Nanobody design against an MSP domain-containing protein from Flavipsychrobacter stenotrophus

Target sequence: MSNSIPQVKLANVDSAHTTFATILTNPRLTTGLPNCKVTEFTISFTIKDGKTFGPYPTHGNMLTDEQKIVLKNIRNEHVRILVERINIRCDEQDFQPKNIVLDF

Starting nanobody, numbered sequentially along the chain: QVQLVESGGGSAQPGGSLRLSCAVSGSNVRYMTIGWFRQAPGKQRELVARIKLFLDRTNYADSVKGRFTISRDNGWNTVYLQSNSLKPEDSAVYYCNVERVRPDVDDDEDYWGQGTQVTVSS

This is the structural model for those sequences.
Amino acid sequence: MSNSIPQVKLANVDSAHTTFATILTNPRLTTGLPNCKVTEFTISFTIKDGKTFGPYPTHGNMLTDEQKIVLKNIRNEHVRILVERINIRCDEQDFQPKNIVLDF
Amino acid sequence: QVQLVESGGGSAQPGGSLRLSCAVSGSNVRYMTIGWFRQAPGKQRELVARIKLFLDRTNYADSVKGRFTISRDNGWNTVYLQSNSLKPEDSAVYYCNVERVRPDVDDDEDYWGQGTQVTVSS
């Protein structure tokens, strides 16, 4: 059987096409597979000056209100988003997909 | 709900100093941008100085750079405008303004003080 782990995306985008508006309107992690759900993740934001906000351990597949507020406060900065420690559940099994890195 | 109380206005001689205060209450103060606008008779309200508390970053109008300093206390409850080297053209009603960030894509909320008069004699 294949051991490939489904890729997870935030707001269904990659770094080349990411905007704050795109993430704020679709603040969820998805797998693209109907039998898999993101159950937890940890997110952090780093601005060009090196200041980091987080890490924010999070249950579920949605950014929290606090995380969205932080993102709005830094929307005019150059931001790197790191999503790590991602767990997905596919049927009854858990998998740890690769980290997500988005840049603005 | 955001509440704010302005103080510190009054009269000064040219070259003098005044310190304005804006005490702010409400939830999530650390995510607010707090600042001072001023309005002289017959003129539009203009930004004087503001501080984005979350980033501890400040912006100043060109007309006050080097003379005015915006700062906050360690508790994030009070923002100060130290106004030095005052000129008659600084005479205006000074308003404290608070922007409160919301998690949705909608515009942030704005709150305004009642204003405090600063008068610099000519």

All structures and effects on binding here are computed rather than measured, with each verdict resting on the score a predictive model gives the interface.

Q: What does Phe54His/Arg57Tyr do to the nanobody's CDR2?

A: The variant is far inferior to the starting design by the score. Originally, Phe54 rests against the target's Phe53, Val70, Asn73 and Ile74, while Arg57 forms salt bridges to its Asp49 and Glu77. The variant cannot be placed reliably. Losing both a nonpolar anchor and a positive charge may be too much, though their shares cannot be separated.

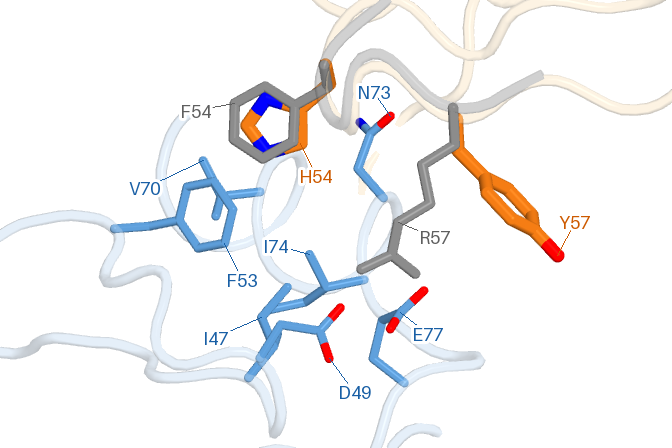
Phe54His/Arg57Tyr laid onto the earlier pose near target Asp49, Phe53 and Glu77, with old side chains gray, new ones orange and target residues blue. Throughout, dashed lines are the polar contacts of just the one model drawn; the text counts only contacts that most of the models share.

Q: How does Val101Thr/Asp104Tyr/Asp106Pro fare in CDR3?

A: By the score, it is inferior to the current lead, still the starting design. Thr101 keeps valine's packing on target Ile69 and Lys72 and adds a hydrogen bond to Asn73. Tyr104 preserves the backbone bond to Lys72, while Pro106 loses a marginal contact with it. Removing acidic side chains near a lysine, or stiffening the loop, could outweigh the new bond.

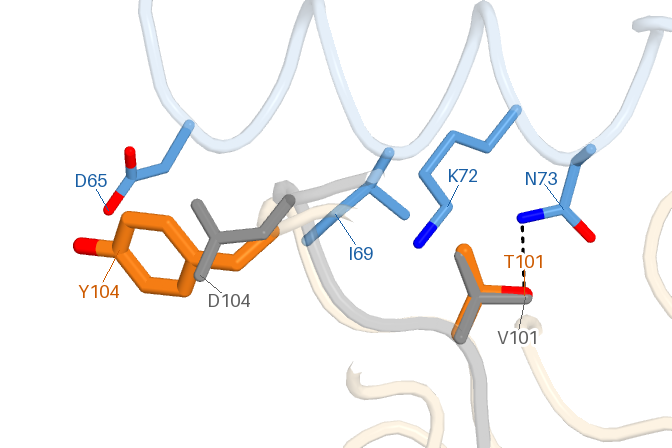
Val101Thr/Asp104Tyr near target Ile69, Lys72 and Asn73.

Q: What happens with Phe54Tyr alone?

A: This swap scores as inferior. The ring still meets target Phe53, Val70 and Asn73 but leaves Ile74, and the nanobody's Leu55 loses touch with target Glu77. The added hydroxyl probably fits poorly in this largely nonpolar patch between a strand and a helix.

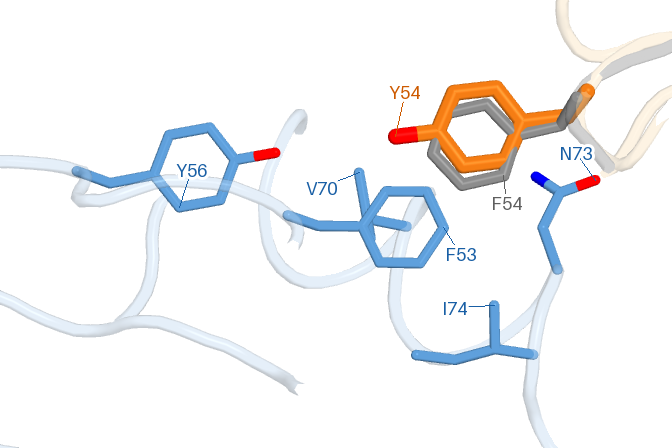
Phe54Tyr near target Phe53, Val70, Asn73 and Ile74.

Q: And Arg102Gly/Pro103Val in CDR3?

A: The score is about level, so the current lead stays. Gly102 holds target Lys72 through its backbone just as arginine does, suggesting that this side chain is dispensable. Val103 retains proline's contacts with target Asp65 and Ile69 but not Lys68. New salt bridges, from nanobody Asp107 to target Lys72 and from Asp108 to target Arg75, may compensate.

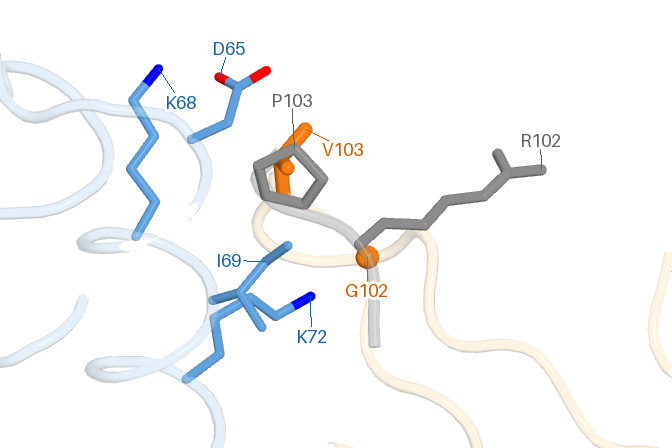
Arg102Gly/Pro103Val near target Asp65, Lys68, Ile69 and Lys72.

Q: Where does Arg57Lys/Val101Tyr/Arg102Ser land?

A: It comes out inferior by the score. Lys57 pairs with target Glu77 but drops Asp49, and Tyr101 trades target Ile69 for Asn73. Ser102 keeps the backbone bond, while nanobody Leu55 slips off Glu77. The lost salt bridge and lost nonpolar packing are both plausible causes.

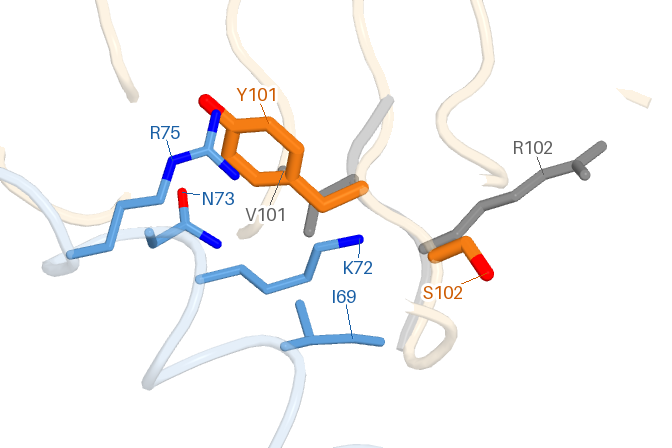
Val101Tyr/Arg102Ser near target Ile69, Lys72 and Asn73.

Q: What comes of Tyr31Gln/Asp108Ser, in CDR1 and CDR3?

A: The score rates the pair inferior. Tyr31 hydrogen-bonds to target Glu66 and lies on Ile69 and Val70, whereas glutamine keeps only Ile69. Ser108 gives up aspartate's salt bridge to target Lys72. Nanobody Val101 also leaves Ile69, and a new backbone bond from Asp107 to Lys72 apparently cannot cover these losses.

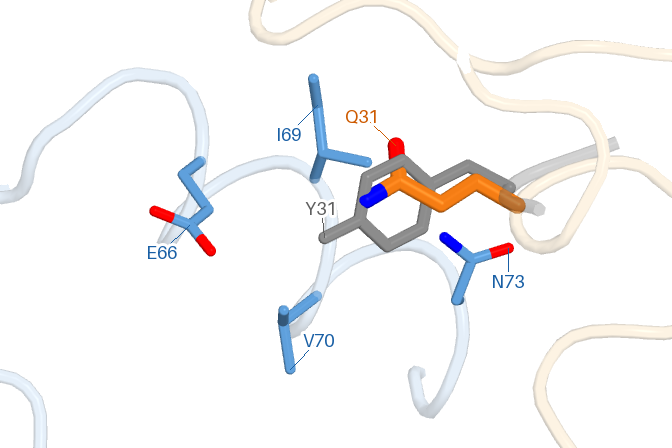
Tyr31Gln near target Glu66, Ile69 and Val70.

Q: How does Phe54Leu/Val101Thr compare?

A: It is superior by the score and becomes the current lead. Leu54 stays on target Phe53, Val70 and Asn73, though not Ile74. Thr101, about the size of valine, keeps Ile69 and Lys72 while hydrogen-bonding to Asn73, and nanobody Tyr31 gains a backbone bond to that same asparagine. A closer fit around Asn73 may be the benefit, but this round isolates neither swap.

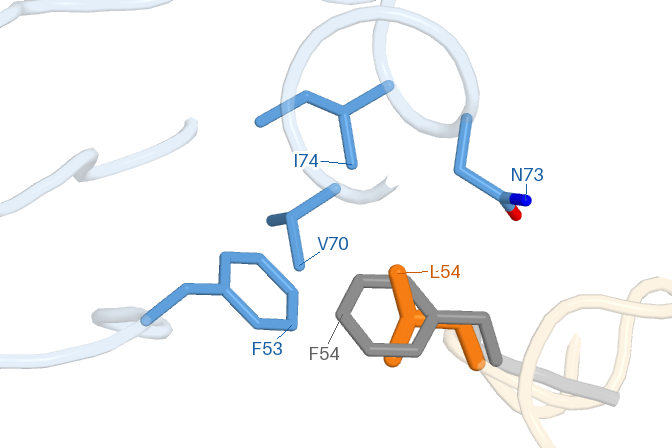
Phe54Leu near target Phe53, Val70, Asn73 and Ile74.

Q: What is the effect of Leu54Tyr/Pro103Val?

A: The result is far inferior to the current lead by the score. No dependable pose emerges to show what replaces Leu54's packing around target Phe53 or Pro103's along the helix. Tyrosine at 54 has already scored poorly alone, making it the likelier culprit, although valine may contribute.

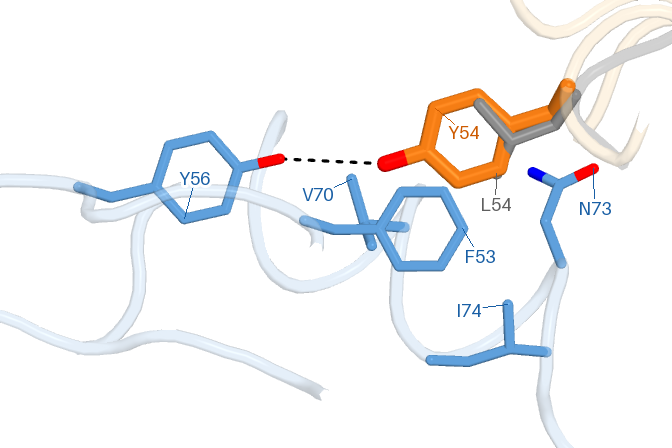
Leu54Tyr near target Phe53, Val70 and Asn73.

Q: What about Pro103Thr by itself?

A: By the score, threonine is inferior. Like valine earlier, it touches target Asp65 and Ile69 but misses Lys68. Proline's rigid ring may hold CDR3 against this helix, an advantage that other changes could have offset in the level-scoring valine variant.

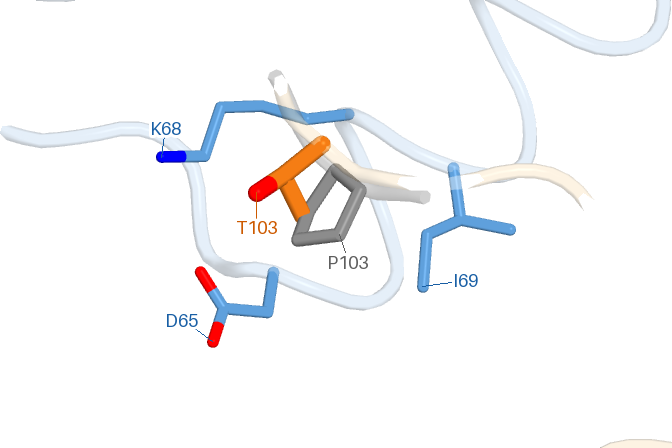
Pro103Thr near target Asp65, Lys68 and Ile69.

Q: How does Leu54Val turn out?

A: The shorter side chain scores as inferior. It retains target Phe53 and Asn73 but no longer reaches Val70, and the nanobody's Tyr31 and Lys52 lose their hydrogen bonds with Asn73. Valine seems to underfill the patch and loosen its neighbors.

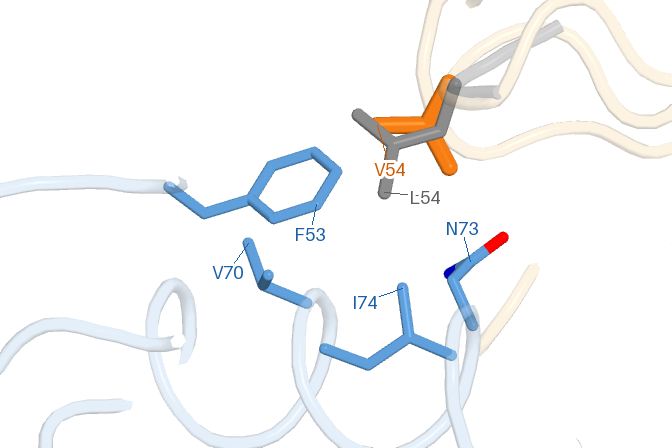
Leu54Val near target Phe53, Val70 and Asn73.

Q: What does Met32Ser/Thr101Phe bring?

A: It brings an inferior score. Neither residue at CDR1 position 32 makes lasting contact with the target. Phe101 lies on target Lys72, Asn73 and Arg75, giving up Ile69 and the hydrogen bond to Asn73, while nanobody Asp106 loses a backbone bond to Lys72. As with tyrosine here, a ring may be too bulky, though an indirect effect of Ser32 is possible.

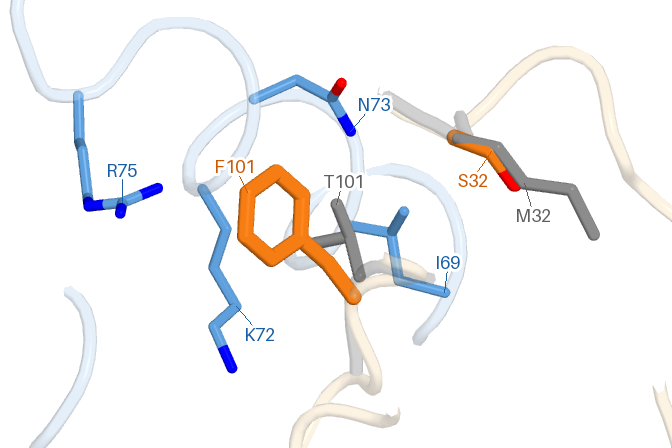
Met32Ser/Thr101Phe near target Ile69, Lys72, Asn73 and Arg75.

Q: What follows from the charge reversal Asp108Arg?

A: The score puts it down as inferior. The salt bridge to target Lys72 disappears, and arginine finds no stable partner. Farther away, nanobody Tyr31 and Lys52 lose their bonds with target Asn73, and Leu55 leaves Glu77. A positive charge near the target's Lys72 and Arg75 probably unsettles the pose.

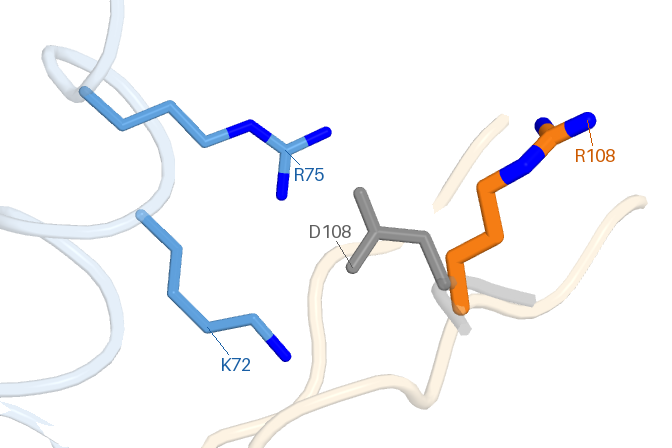
Asp108Arg near target Lys72 and Arg75.

Q: How is Leu55Lys received in CDR2?

A: It is far inferior by the score. Leu55 sits against target Phe53, Ile74 and Glu77, but the lysine variant yields no trustworthy pose. Despite the nearby glutamate, the site appears to need a nonpolar side chain, since partly burying a charge is costly.

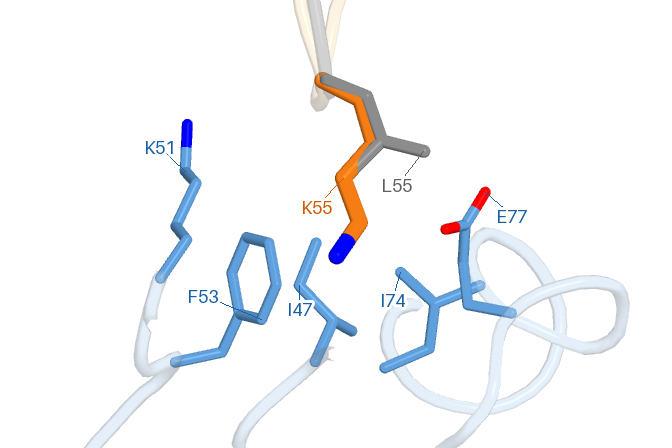
Leu55Lys laid onto the earlier pose near target Phe53, Ile74 and Glu77.

Q: And Leu55Ile at the same position?

A: Isoleucine is superior by the score and joins the current lead. It keeps target Phe53 and Glu77 and releases Ile74, while nanobody Lys52 now packs against target Asn73. Branching closer to the backbone may seat CDR2 better, though the contacts only partly explain the gain.

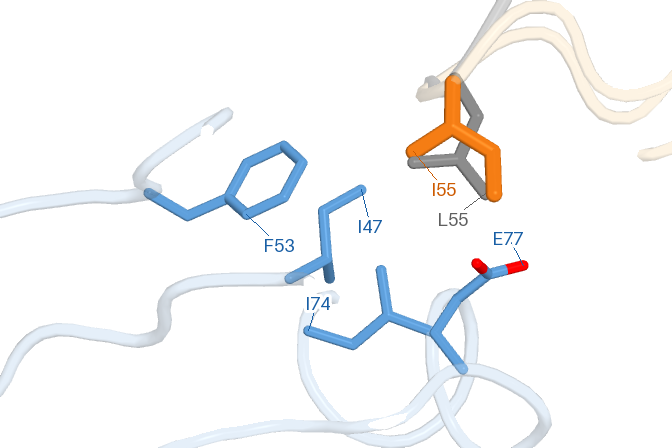
Leu55Ile near target Phe53, Ile74 and Glu77.

Q: What does Lys52Gln change in CDR2?

A: The design scores as inferior. Lys52 lies along target Asn73, close to the like-charged Arg75. Glutamine removes that repulsion and hydrogen-bonds to Asn73, including its backbone, but nanobody Tyr31 loses its own bond there. That loss and lysine's packing may matter more than the new bonds.

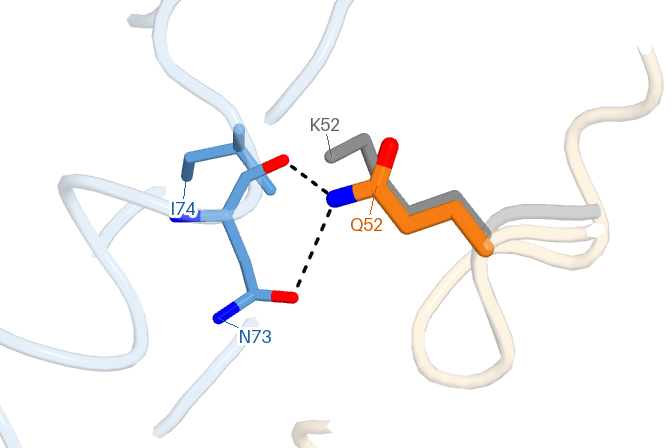
Lys52Gln near target Asn73 and Ile74.

Q: How does Tyr31His/Thr101Ser perform?

A: By the score, it is far inferior. His31 keeps target Glu66 and Ile69 but loses Val70 and the backbone bond to Asn73. Ser101 still bonds to Asn73 yet, lacking threonine's methyl, no longer packs on Ile69 or Lys72. Together the swaps suggest that hydrogen bonds need nonpolar support on this helix.

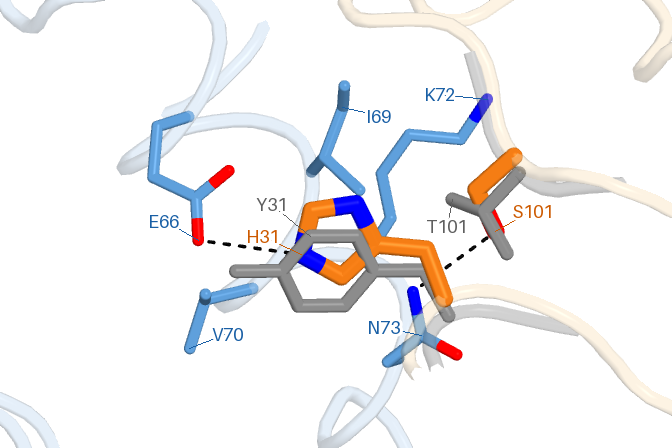
Tyr31His/Thr101Ser near target Glu66, Ile69, Val70, Lys72 and Asn73.

Q: Where does Ile55Phe stand?

A: It is inferior by the score. Besides target Phe53 and Glu77, the ring reaches Ile47, Lys51 and Ile74, and nanobody Val105 picks up target Thr25. However, nanobody Lys52 stops packing on target Asn73. The extra bulk may shift CDR2, so broader contact need not mean a better fit.

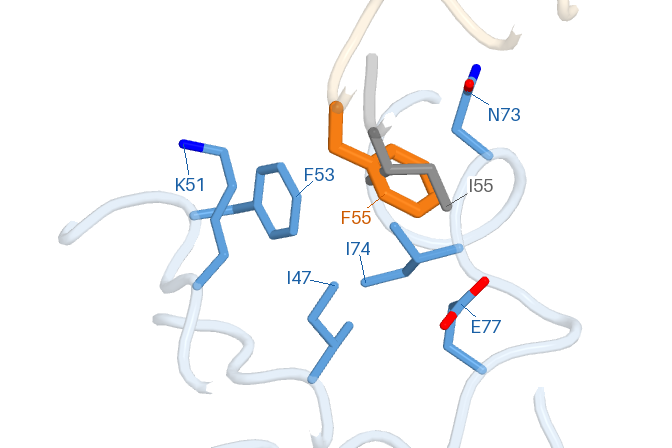
Ile55Phe near target Ile47, Lys51, Phe53, Ile74 and Glu77.

Q: What results from Asp56Asn/Arg100Val/Arg102Lys, across CDR2 and CDR3?

A: The combination is superior by the score, and all its swaps carry forward. Positions 56 and 100 have no persistent target contact before or after, and Lys102 keeps the backbone bond to target Lys72. The contacts do not explain the gain, and no single swap can be credited.

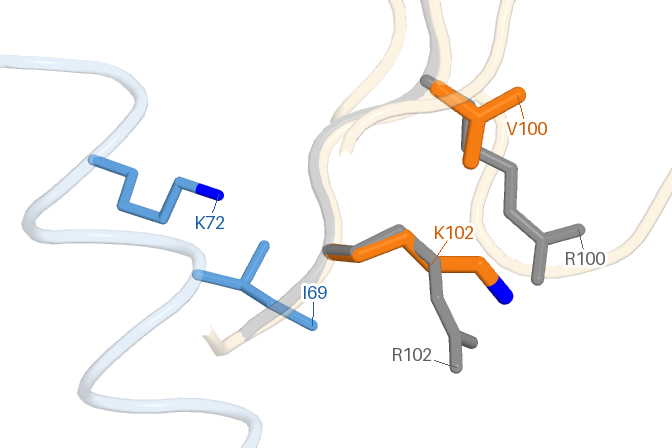
Arg100Val/Arg102Lys near target Ile69 and Lys72.

The best design overall carries Phe54Leu/Leu55Ile/Asp56Asn/Arg100Val/Val101Thr/Arg102Lys. It is far superior to the start by the score, and its interface is predicted with confidence.

Final nanobody: QVQLVESGGGSAQPGGSLRLSCAVSGSNVRYMTIGWFRQAPGKQRELVARIKLLINRTNYADSVKGRFTISRDNGWNTVYLQSNSLKPEDSAVYYCNVEVTKPDVDDDEDYWGQGTQVTVSS

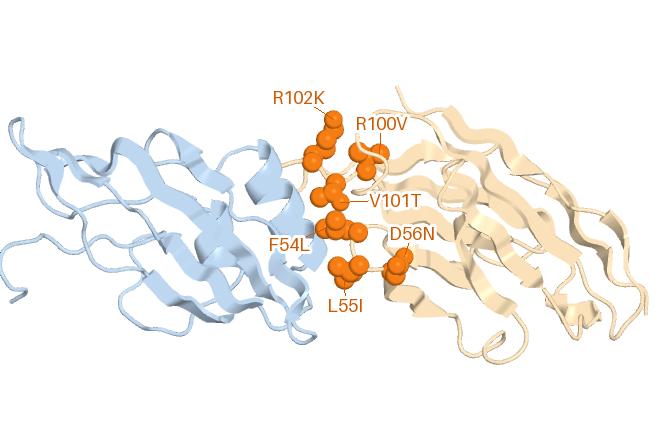
The whole final complex, with the target pale blue, the nanobody pale orange and side chains that differ from the start as orange spheres.

Q: What does this target want from a binder?

A: The predictions favor close nonpolar packing around the target's Phe53, Ile69 and Val70, supported by hydrogen bonds to Asn73. On the nanobody, that means medium aliphatic side chains at 54 and 55, tyrosine at 31 to span target Glu66 and the neighboring nonpolar surface, and threonine at 101 to pack and bond at once. Pro103 and Lys52 are worth keeping, while position 102 works through its backbone and appears tolerant.

Complementary charges surround this core in the final model. Nanobody Arg30 pairs with target Glu66, Arg57 with Glu77, Asp104 with Lys68, and Asp107 and Asp108 with Lys72. The predictions disfavor tyrosine or valine at 54, lysine or phenylalanine at 55, and a positive charge at 108. Less certainly, because those swaps come in combinations, they also argue against shrinking Tyr31, replacing Arg57, or putting a ring or serine at 101.